Designing a minibinder against a Mesorhizobium DUF4440 domain-containing protein

The binder covers a mostly helical patch on a DUF4440 domain-containing protein from Mesorhizobium sp. This surface includes two leucines and a tyrosine, along with a polar glutamine and two negatively charged aspartates. Every structure and binding outcome described here is computed rather than measured.

Target sequence: MLKDDRVTEMLASWRDYFNQRLPDLLLDLYSTDATFFGTSKSGLHRGASEIRSYFPSTYEVSFREWDVIPVASDSLLVIGTYVFGKDQPGGRDQLPARFSFVLRMDGGRLRILHHHSSLEPDG

Starting binder, 63 residues: NLKTLSPEEIKRLQKIALKMMRTGKYTKEEGAYARKILARFGDNVPSNVKALFAILRKYLAQQ

Folding the sequences together gives this model.
Amino acid sequence: MLKDDRVTEMLASWRDYFNQRLPDLLLDLYSTDATFFGTSKSGLHRGASEIRSYFPSTYEVSFREWDVIPVASDSLLVIGTYVFGKDQPGGRDQLPARFSFVLRMDGGRLRILHHHSSLEPDG
Amino acid sequence: NLKTLSPEEIKRLQKIALKMMRTGKYTKEEGAYARKILARFGDNVPSNVKALFAILRKYLAQQ
């Protein structure tokens, strides 16, 4: 797997802000014109206001594996898997999922231009 | 099970942290508020605000 320190830091921030229920900080990782396909609401979410309505979540996220594909001088594609978990009576519920992030350099920071998330198929 | 923050305090601190990250700056009032809240906890940072407190400490230390 290809590693990138900027991507690793960004995914760690995404995990931490998501898991700590800090939606204002989480949303700041997205560009103002970002788009998002989530797993729990239908349709494409466009812009910060629509994406904000998706958070916070009652789940926790753990990134498993990812790969980084340079697509332009200022942009990266990050593809991988993560698991959403939630404590339940009798054990931890786990929902493995796939993600793609298109990241674009903006003002010296990588920001999410597009986020696609989908559940892993069962079989 | 240490001290916690109210949702209102967390929301206000997030606004301050965002301004710090976007501009590198904060007002005297914003700085005083953030320092007051950080002092409440000392080195015993609650797990639900570790990332937020790290940002605040970084920018307050730069002045």

In the binder's first helix, Gln14 rests against target Leu22, Asp24 and Leu25 and hydrogen-bonds to the backbone of the latter two. Leu18 lies across target Asp24, Leu25 and Asp28, and Arg22 forms a salt bridge with that last aspartate. In the third helix, Lys50 and Ala51 make backbone hydrogen bonds to target Gln20, while Ala51, Leu52 and Ile55 together cover target Tyr17, Leu22 and Leu25.

Each trial mutates the parent sequence, meaning the best design so far, and is judged against it. Residues belong to the binder unless marked as the target's.

1. Q: If we introduce Gln14Arg, Arg22Lys and Ser47Thr, should we expect the binder to improve? A: No, expect a steep decline. The variant cannot be placed reliably on the target. Arginine may fit poorly where Gln14 meets the backbone of target Asp24 and Leu25, and lysine has less reach than Arg22 toward target Asp28. Ser47 only grazes target Gln20. With all three changed together, no single mutation can be blamed.

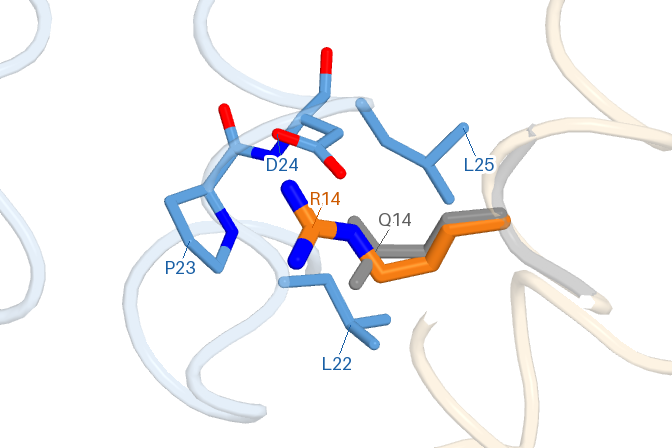
Gln14Arg is overlaid on the parent's pose near target Leu22, Asp24 and Leu25, with the old side chain gray, the new one orange and target residues blue. Here and below, any dashes link polar atoms that lie close in one sampled model; the text follows the consensus of the predictions, so the two can differ.

2. Q: Assuming a variant with Ala17Leu and Arg22Glu is built, would it beat the parent sequence at binding? A: Probably not; it is predicted to fall far short. No dependable binding arrangement emerges. Glutamate puts a negative charge where Arg22 pairs with target Asp28, so repulsion is a likely contributor. Leucine also adds bulk where Ala17 just brushes target Leu25, and the two effects cannot be separated.

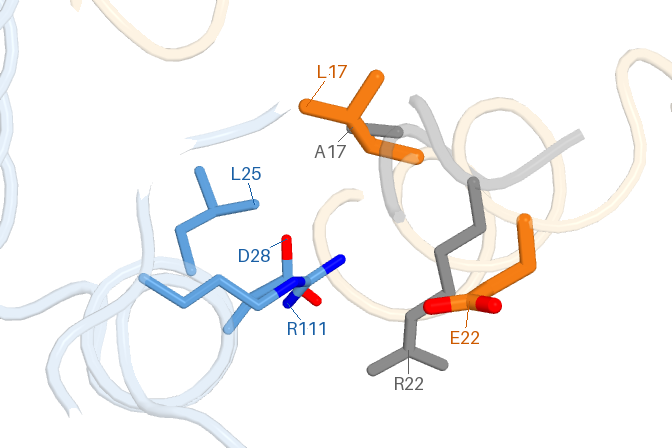
Arg22Glu and Ala17Leu are shown with target Leu25, Asp28 and Arg111.

3. Q: Does the Arg22Met variant still hold onto the target as well as before? A: No, it is predicted to hold on far less well. Its position on the target becomes uncertain. Methionine is long and flexible, but cannot replace arginine's salt bridge to target Asp28. Because this mutation comes alone, it suggests that the aspartate needs a polar partner here.

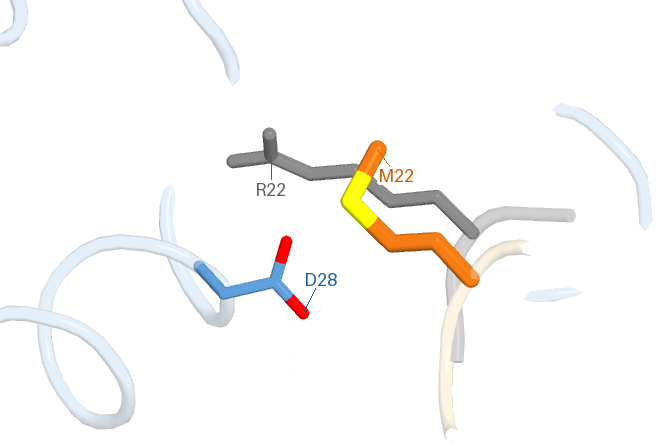
Arg22Met is shown with target Asp28.

4. Q: Is the Leu52Phe variant a weaker or stronger partner for the target? A: Much weaker, the prediction says. Phenylalanine still meets target Leu22 and Leu25 and adds a backbone hydrogen bond to target Gln20. Elsewhere, Met21 gains contact with target Leu25, Ala51 shifts from target Tyr17 to target Asp16, and Lys50 loses its bond to target Gln20. The larger ring seems to displace the third helix, at a cost the new contacts do not repay.

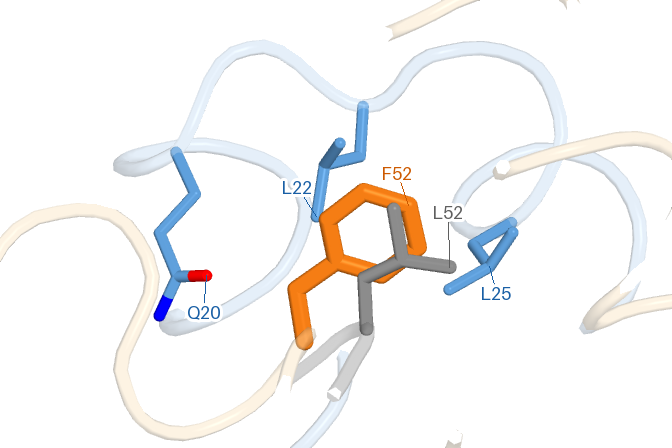
Leu52Phe is shown with target Gln20, Leu22 and Leu25.

5. Q: Does the Leu52Glu variant retain, exceed or fall short of the binding of the parent sequence? A: Its predicted binding falls far short. The model finds no convincing placement. Leu52 sits against target Leu22 and Leu25, and a carboxylate there would probably have to shed water with no compensating partner among those nonpolar side chains.

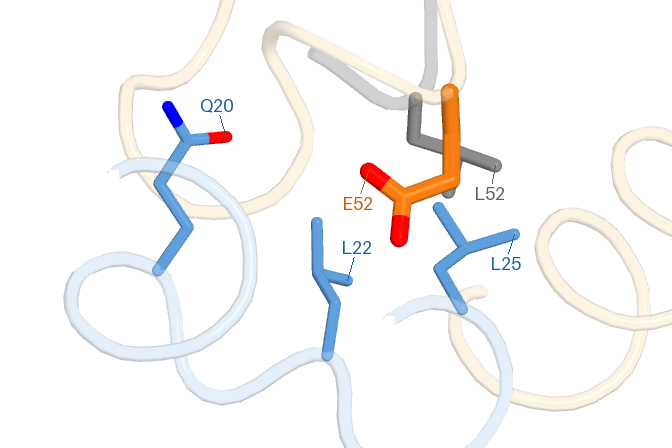
Leu52Glu is overlaid on the parent's pose near target Gln20, Leu22 and Leu25.

6. Q: If we introduce Lys11Ser, Ser47Lys and Lys50Arg, should we expect the binder to improve? A: Yes, improvement is expected, and this becomes the parent sequence. Position 11 in the first helix still grazes target Asp24, loop position 47 still grazes target Gln20, and Arg50 keeps the backbone hydrogen bond to that glutamine. These unchanged contacts do not explain the gain or single out a mutation.

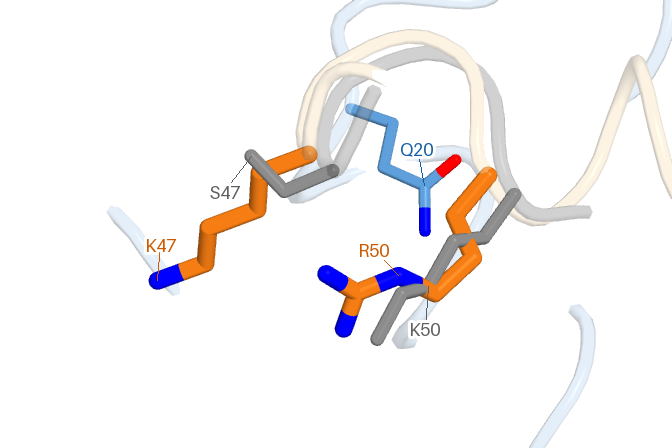
Lys50Arg and Ser47Lys are shown with target Gln20.

7. Q: Assuming the Leu18Lys variant is built, would it beat the parent sequence at binding? A: Probably not; it is predicted to do much worse. Leucine spans target Asp24, Leu25 and Asp28, whereas lysine keeps only the last contact. A positive charge between aspartates may look attractive, but no salt bridge appears. Leucine's branched, nonpolar shape is probably what matters.

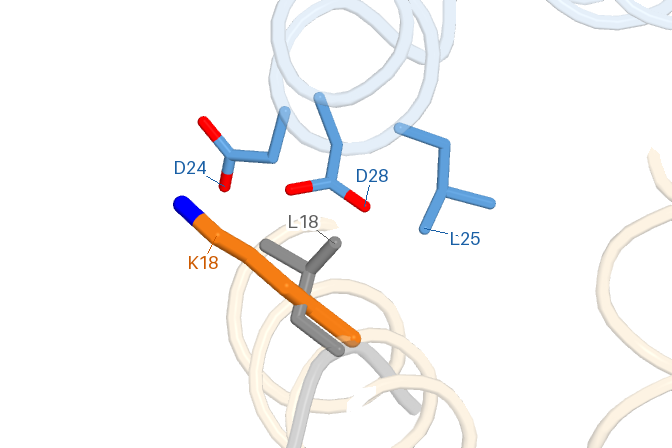
Leu18Lys is shown with target Asp24, Leu25 and Asp28.

8. Q: Does the Arg50Gly variant still hold onto the target as well as before? A: No, its computed hold is far poorer. It has no reliable docked position. Arg50 bonds to target Gln20 through the backbone, which glycine could also do in principle. Glycine's flexibility may instead loosen this part of the third helix, which presents that backbone to the target.

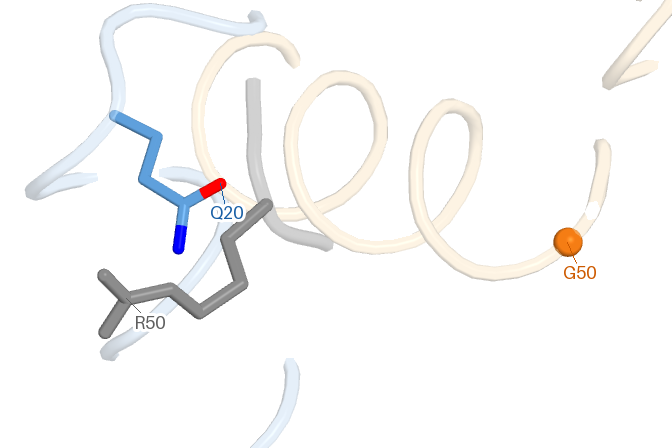
Arg50Gly is shown with target Gln20.

9. Q: Is the Ala17Ile variant a weaker or stronger partner for the target? A: Weaker, as modelled. Alanine in the first helix scarcely reaches target Leu25. Isoleucine settles against it, but Leu52 loses its own contact with that leucine. The added bulk appears to compete with packing that is already useful.

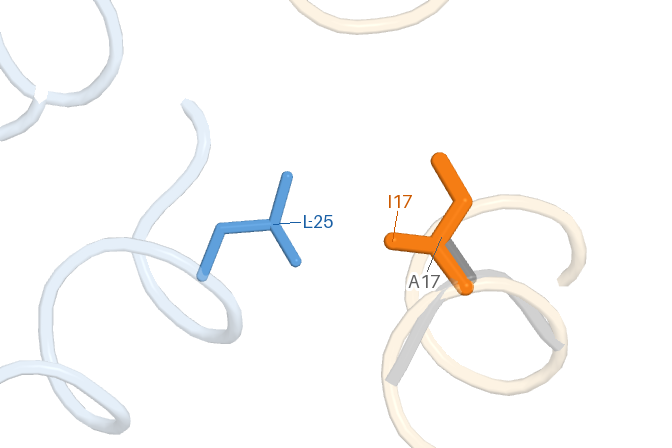
Ala17Ile is shown with target Leu25.

10. Q: Does a variant with Ala17Gly and Ala51Met retain, exceed or fall short of the binding of the parent sequence? A: It is predicted to fall short by a wide margin. No trustworthy complex emerges. Ala51 lies against target Tyr17 while its backbone bonds to target Gln20, so methionine may be too large. Glycine removes a slight contact with target Leu25 and may destabilize the first helix. Either could contribute.

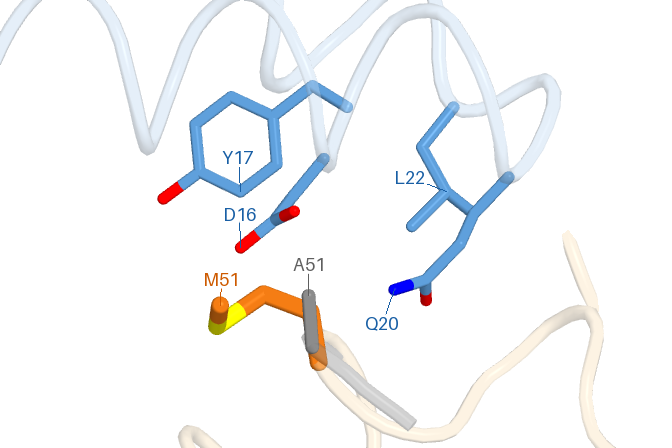
Ala51Met is shown with target Asp16, Tyr17, Gln20 and Leu22.

11. Q: If we introduce Gln14Asn, Ala17Lys and Arg50Gln, should we expect the binder to improve? A: No, expect a large decline. The binding arrangement is unresolved. Asparagine is one carbon shorter than Gln14 and may not reach the target backbone, while Lys17 brings bulk and charge near target Leu25. Gln50 could in principle keep the backbone bond to target Gln20, but the individual effects are unknown.

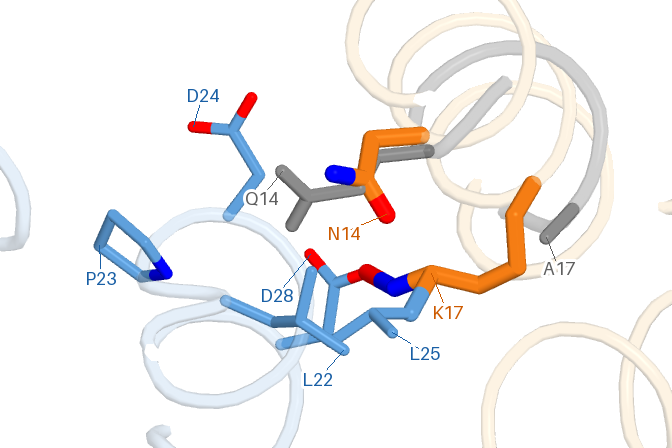
Gln14Asn and Ala17Lys are shown with target Leu22, Asp24, Leu25 and Asp28.

12. Q: Assuming a variant with Ser11Lys and Ala51Met is built, would it beat the parent sequence at binding? A: Probably not; the prediction puts it far behind. It cannot be docked with confidence. Ser11Lys restores the starting residue at a position that only skims target Asp24. Ala51Met, shared with trial 10, is the likelier cause, perhaps by crowding target Tyr17, though it is never tested alone.

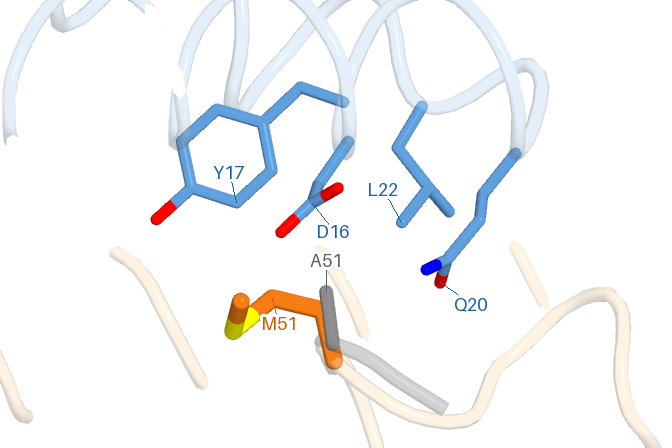
Ala51Met is shown with target Asp16, Tyr17, Gln20 and Leu22.

13. Q: Does the Arg22His variant still hold onto the target as well as before? A: Yes, and it is predicted to hold even better, so it becomes the parent sequence. A hydrogen bond replaces the salt bridge to target Asp28. Histidine is compact and usually mostly uncharged at neutral pH. Taken with the methionine result, this suggests that a well-placed hydrogen-bond donor matters more here than a full positive charge.

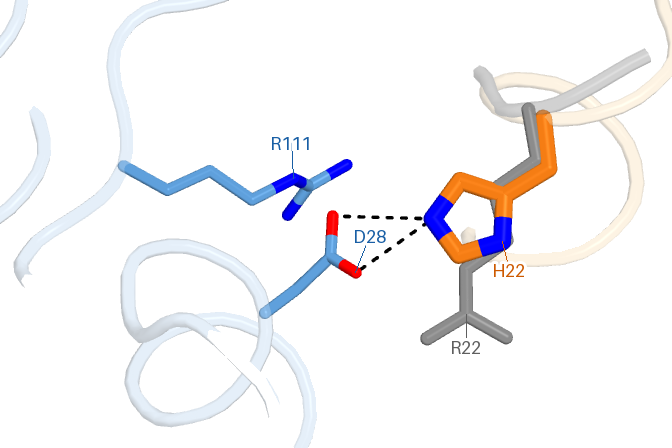
Arg22His is shown with target Asp28 and Arg111.

14. Q: Is a variant with Leu5Pro and Lys19His a weaker or stronger partner for the target? A: Stronger, by prediction, and both mutations join the parent sequence. Neither loop position 5 nor position 19 in the first helix touches the target consistently, before or after. Proline might stiffen the loop leading into that helix, but the contacts leave the gain unexplained.

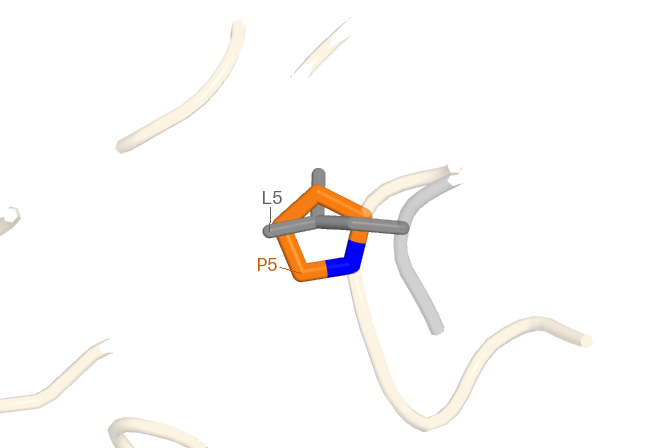
Leu5Pro is shown with no target residue close enough to draw.

15. Q: Does a variant with Lys15Gly and Asn48Met retain, exceed or fall short of the binding of the parent sequence? A: Its modelled binding falls short. In the parent, Lys15 on the first helix forms a salt bridge with target Asp24, which glycine gives up. In the loop, Met48 lies against target Gln20, where asparagine only brushes target Gln20 and Leu22. That closer contact may fail to offset the lost bridge and a more flexible helix.

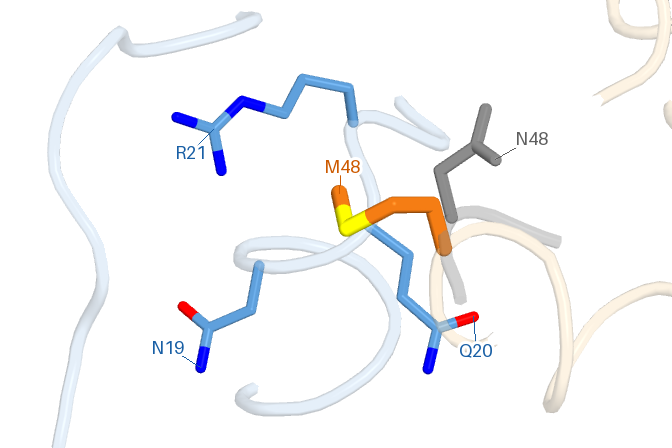
Asn48Met is shown with target Asn19, Gln20 and Arg21.

16. Q: If we introduce Gln14Arg and Leu18Val, should we expect the binder to improve? A: No, expect a sharp decline. The variant has no settled placement. Arginine may disrupt Gln14's hydrogen bonds to the target backbone, and the shorter valine may not span target Asp24, Leu25 and Asp28 as leucine does. Their shares of the loss are unclear.

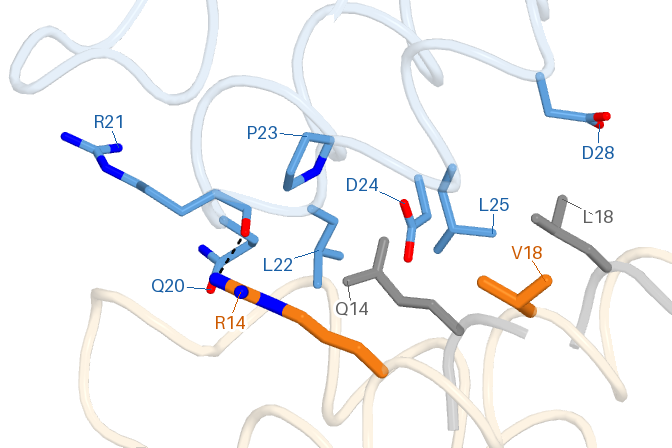
Gln14Arg and Leu18Val are shown with target Leu22, Asp24, Leu25 and Asp28.

17. Q: Assuming a variant with Asn48Tyr, Arg50Gly and Ile55Asn is built, would it beat the parent sequence at binding? A: Probably not; it is computed to fall far short. Tyr48 only grazes target Gln20, and Gly50 keeps the backbone bond to it. Asn55 hydrogen-bonds to target Tyr17 but gives up isoleucine's packing against target Tyr17 and Leu25. Losing that nonpolar cover may hurt, although Arg50Gly alone already causes a large decline in trial 8.

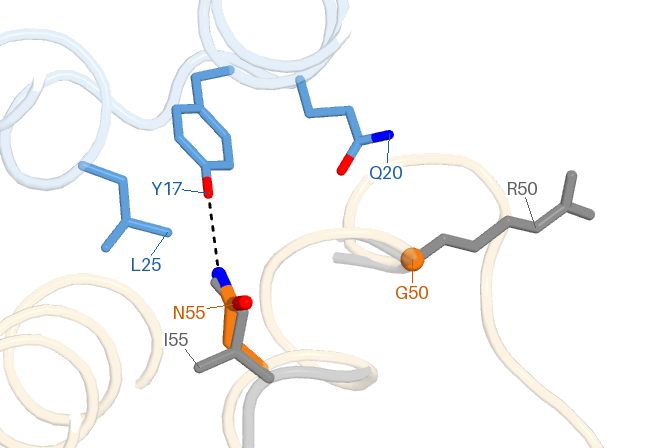
Ile55Asn and Arg50Gly are shown with target Tyr17, Gln20 and Leu25.

18. Q: Does the Met21Arg variant still hold onto the target as well as before? A: Yes, about as well in the prediction, and the parent sequence stays unchanged. Met21 in the first helix makes a backbone hydrogen bond to target Arg109. Arginine instead hydrogen-bonds to target Tyr17 and brings its positive charge close to target Arg109. The gain and the costs may roughly cancel.

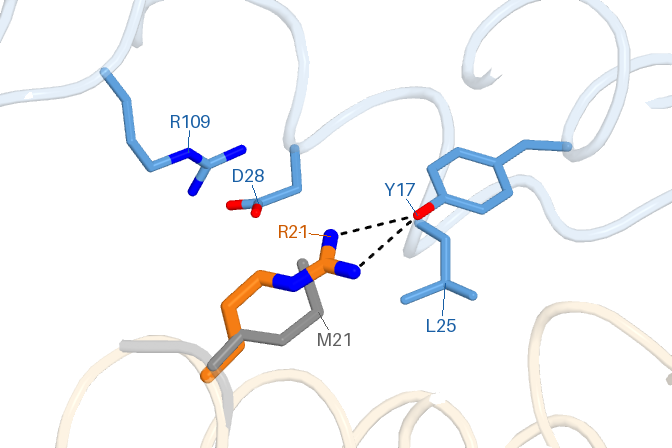
Met21Arg is shown with target Tyr17, Leu25, Asp28 and Arg109.

19. Q: Is the Gln14Tyr variant a weaker or stronger partner for the target? A: Far weaker, according to the prediction. No reliable bound arrangement remains. Gln14 nestles against target Leu22 and Asp24 while bonding to the backbone of target Asp24 and Leu25. A rigid aromatic side chain probably cannot reproduce that fit, and this lone mutation shows that the position is sensitive in itself.

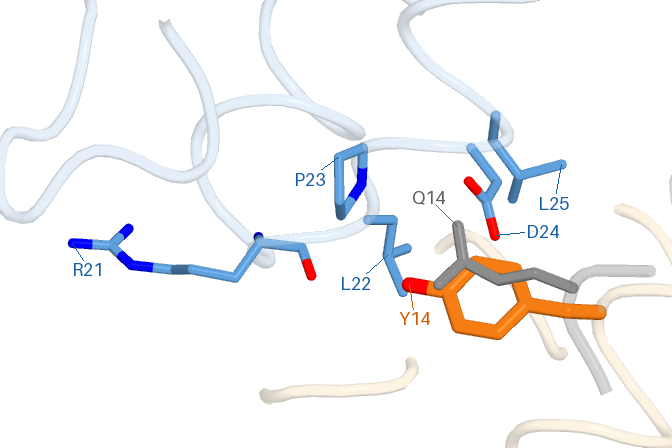
Gln14Tyr is shown with target Leu22, Pro23, Asp24 and Leu25.

The best design overall comes from trial 14 and is predicted to bind far better than the start, with a confidently modelled interface. It carries Leu5Pro, Lys11Ser, Lys19His, Arg22His, Ser47Lys and Lys50Arg.

Final binder: NLKTPSPEEISRLQKIALHMMHTGKYTKEEGAYARKILARFGDNVPKNVRALFAILRKYLAQQ

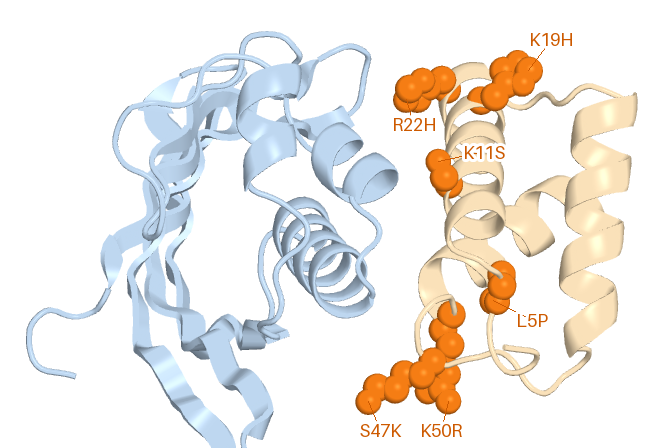
The whole final complex has the target in pale blue and the binder in pale orange, with side chains that differ from the start as orange spheres.

On the binder's first helix, the predictions favor glutamine at 14 to bond with the backbone of target Asp24 and Leu25, leucine at 18 to cover that stretch, and a hydrogen-bond donor at 22 for target Asp28, with histidine ahead of arginine. Lysine at 15, paired with target Asp24, also seems useful, though its effect is not isolated.

On the third helix, they favor a helix-supporting residue such as arginine at 50 and probably a small one at 51, both offering backbone hydrogen bonds to target Gln20. Aliphatic side chains at 52 and 55 cover target Tyr17, Leu22 and Leu25, with the clearest evidence for leucine at 52.

The predictions argue against charge at 18 or 52, aromatic bulk at 14 or 52, a nonpolar or acidic residue at 22, and glycine at 50. Enlarging the alanine at 17, and probably the one at 51, is also disfavored: on this surface, a new contact can cost an existing one.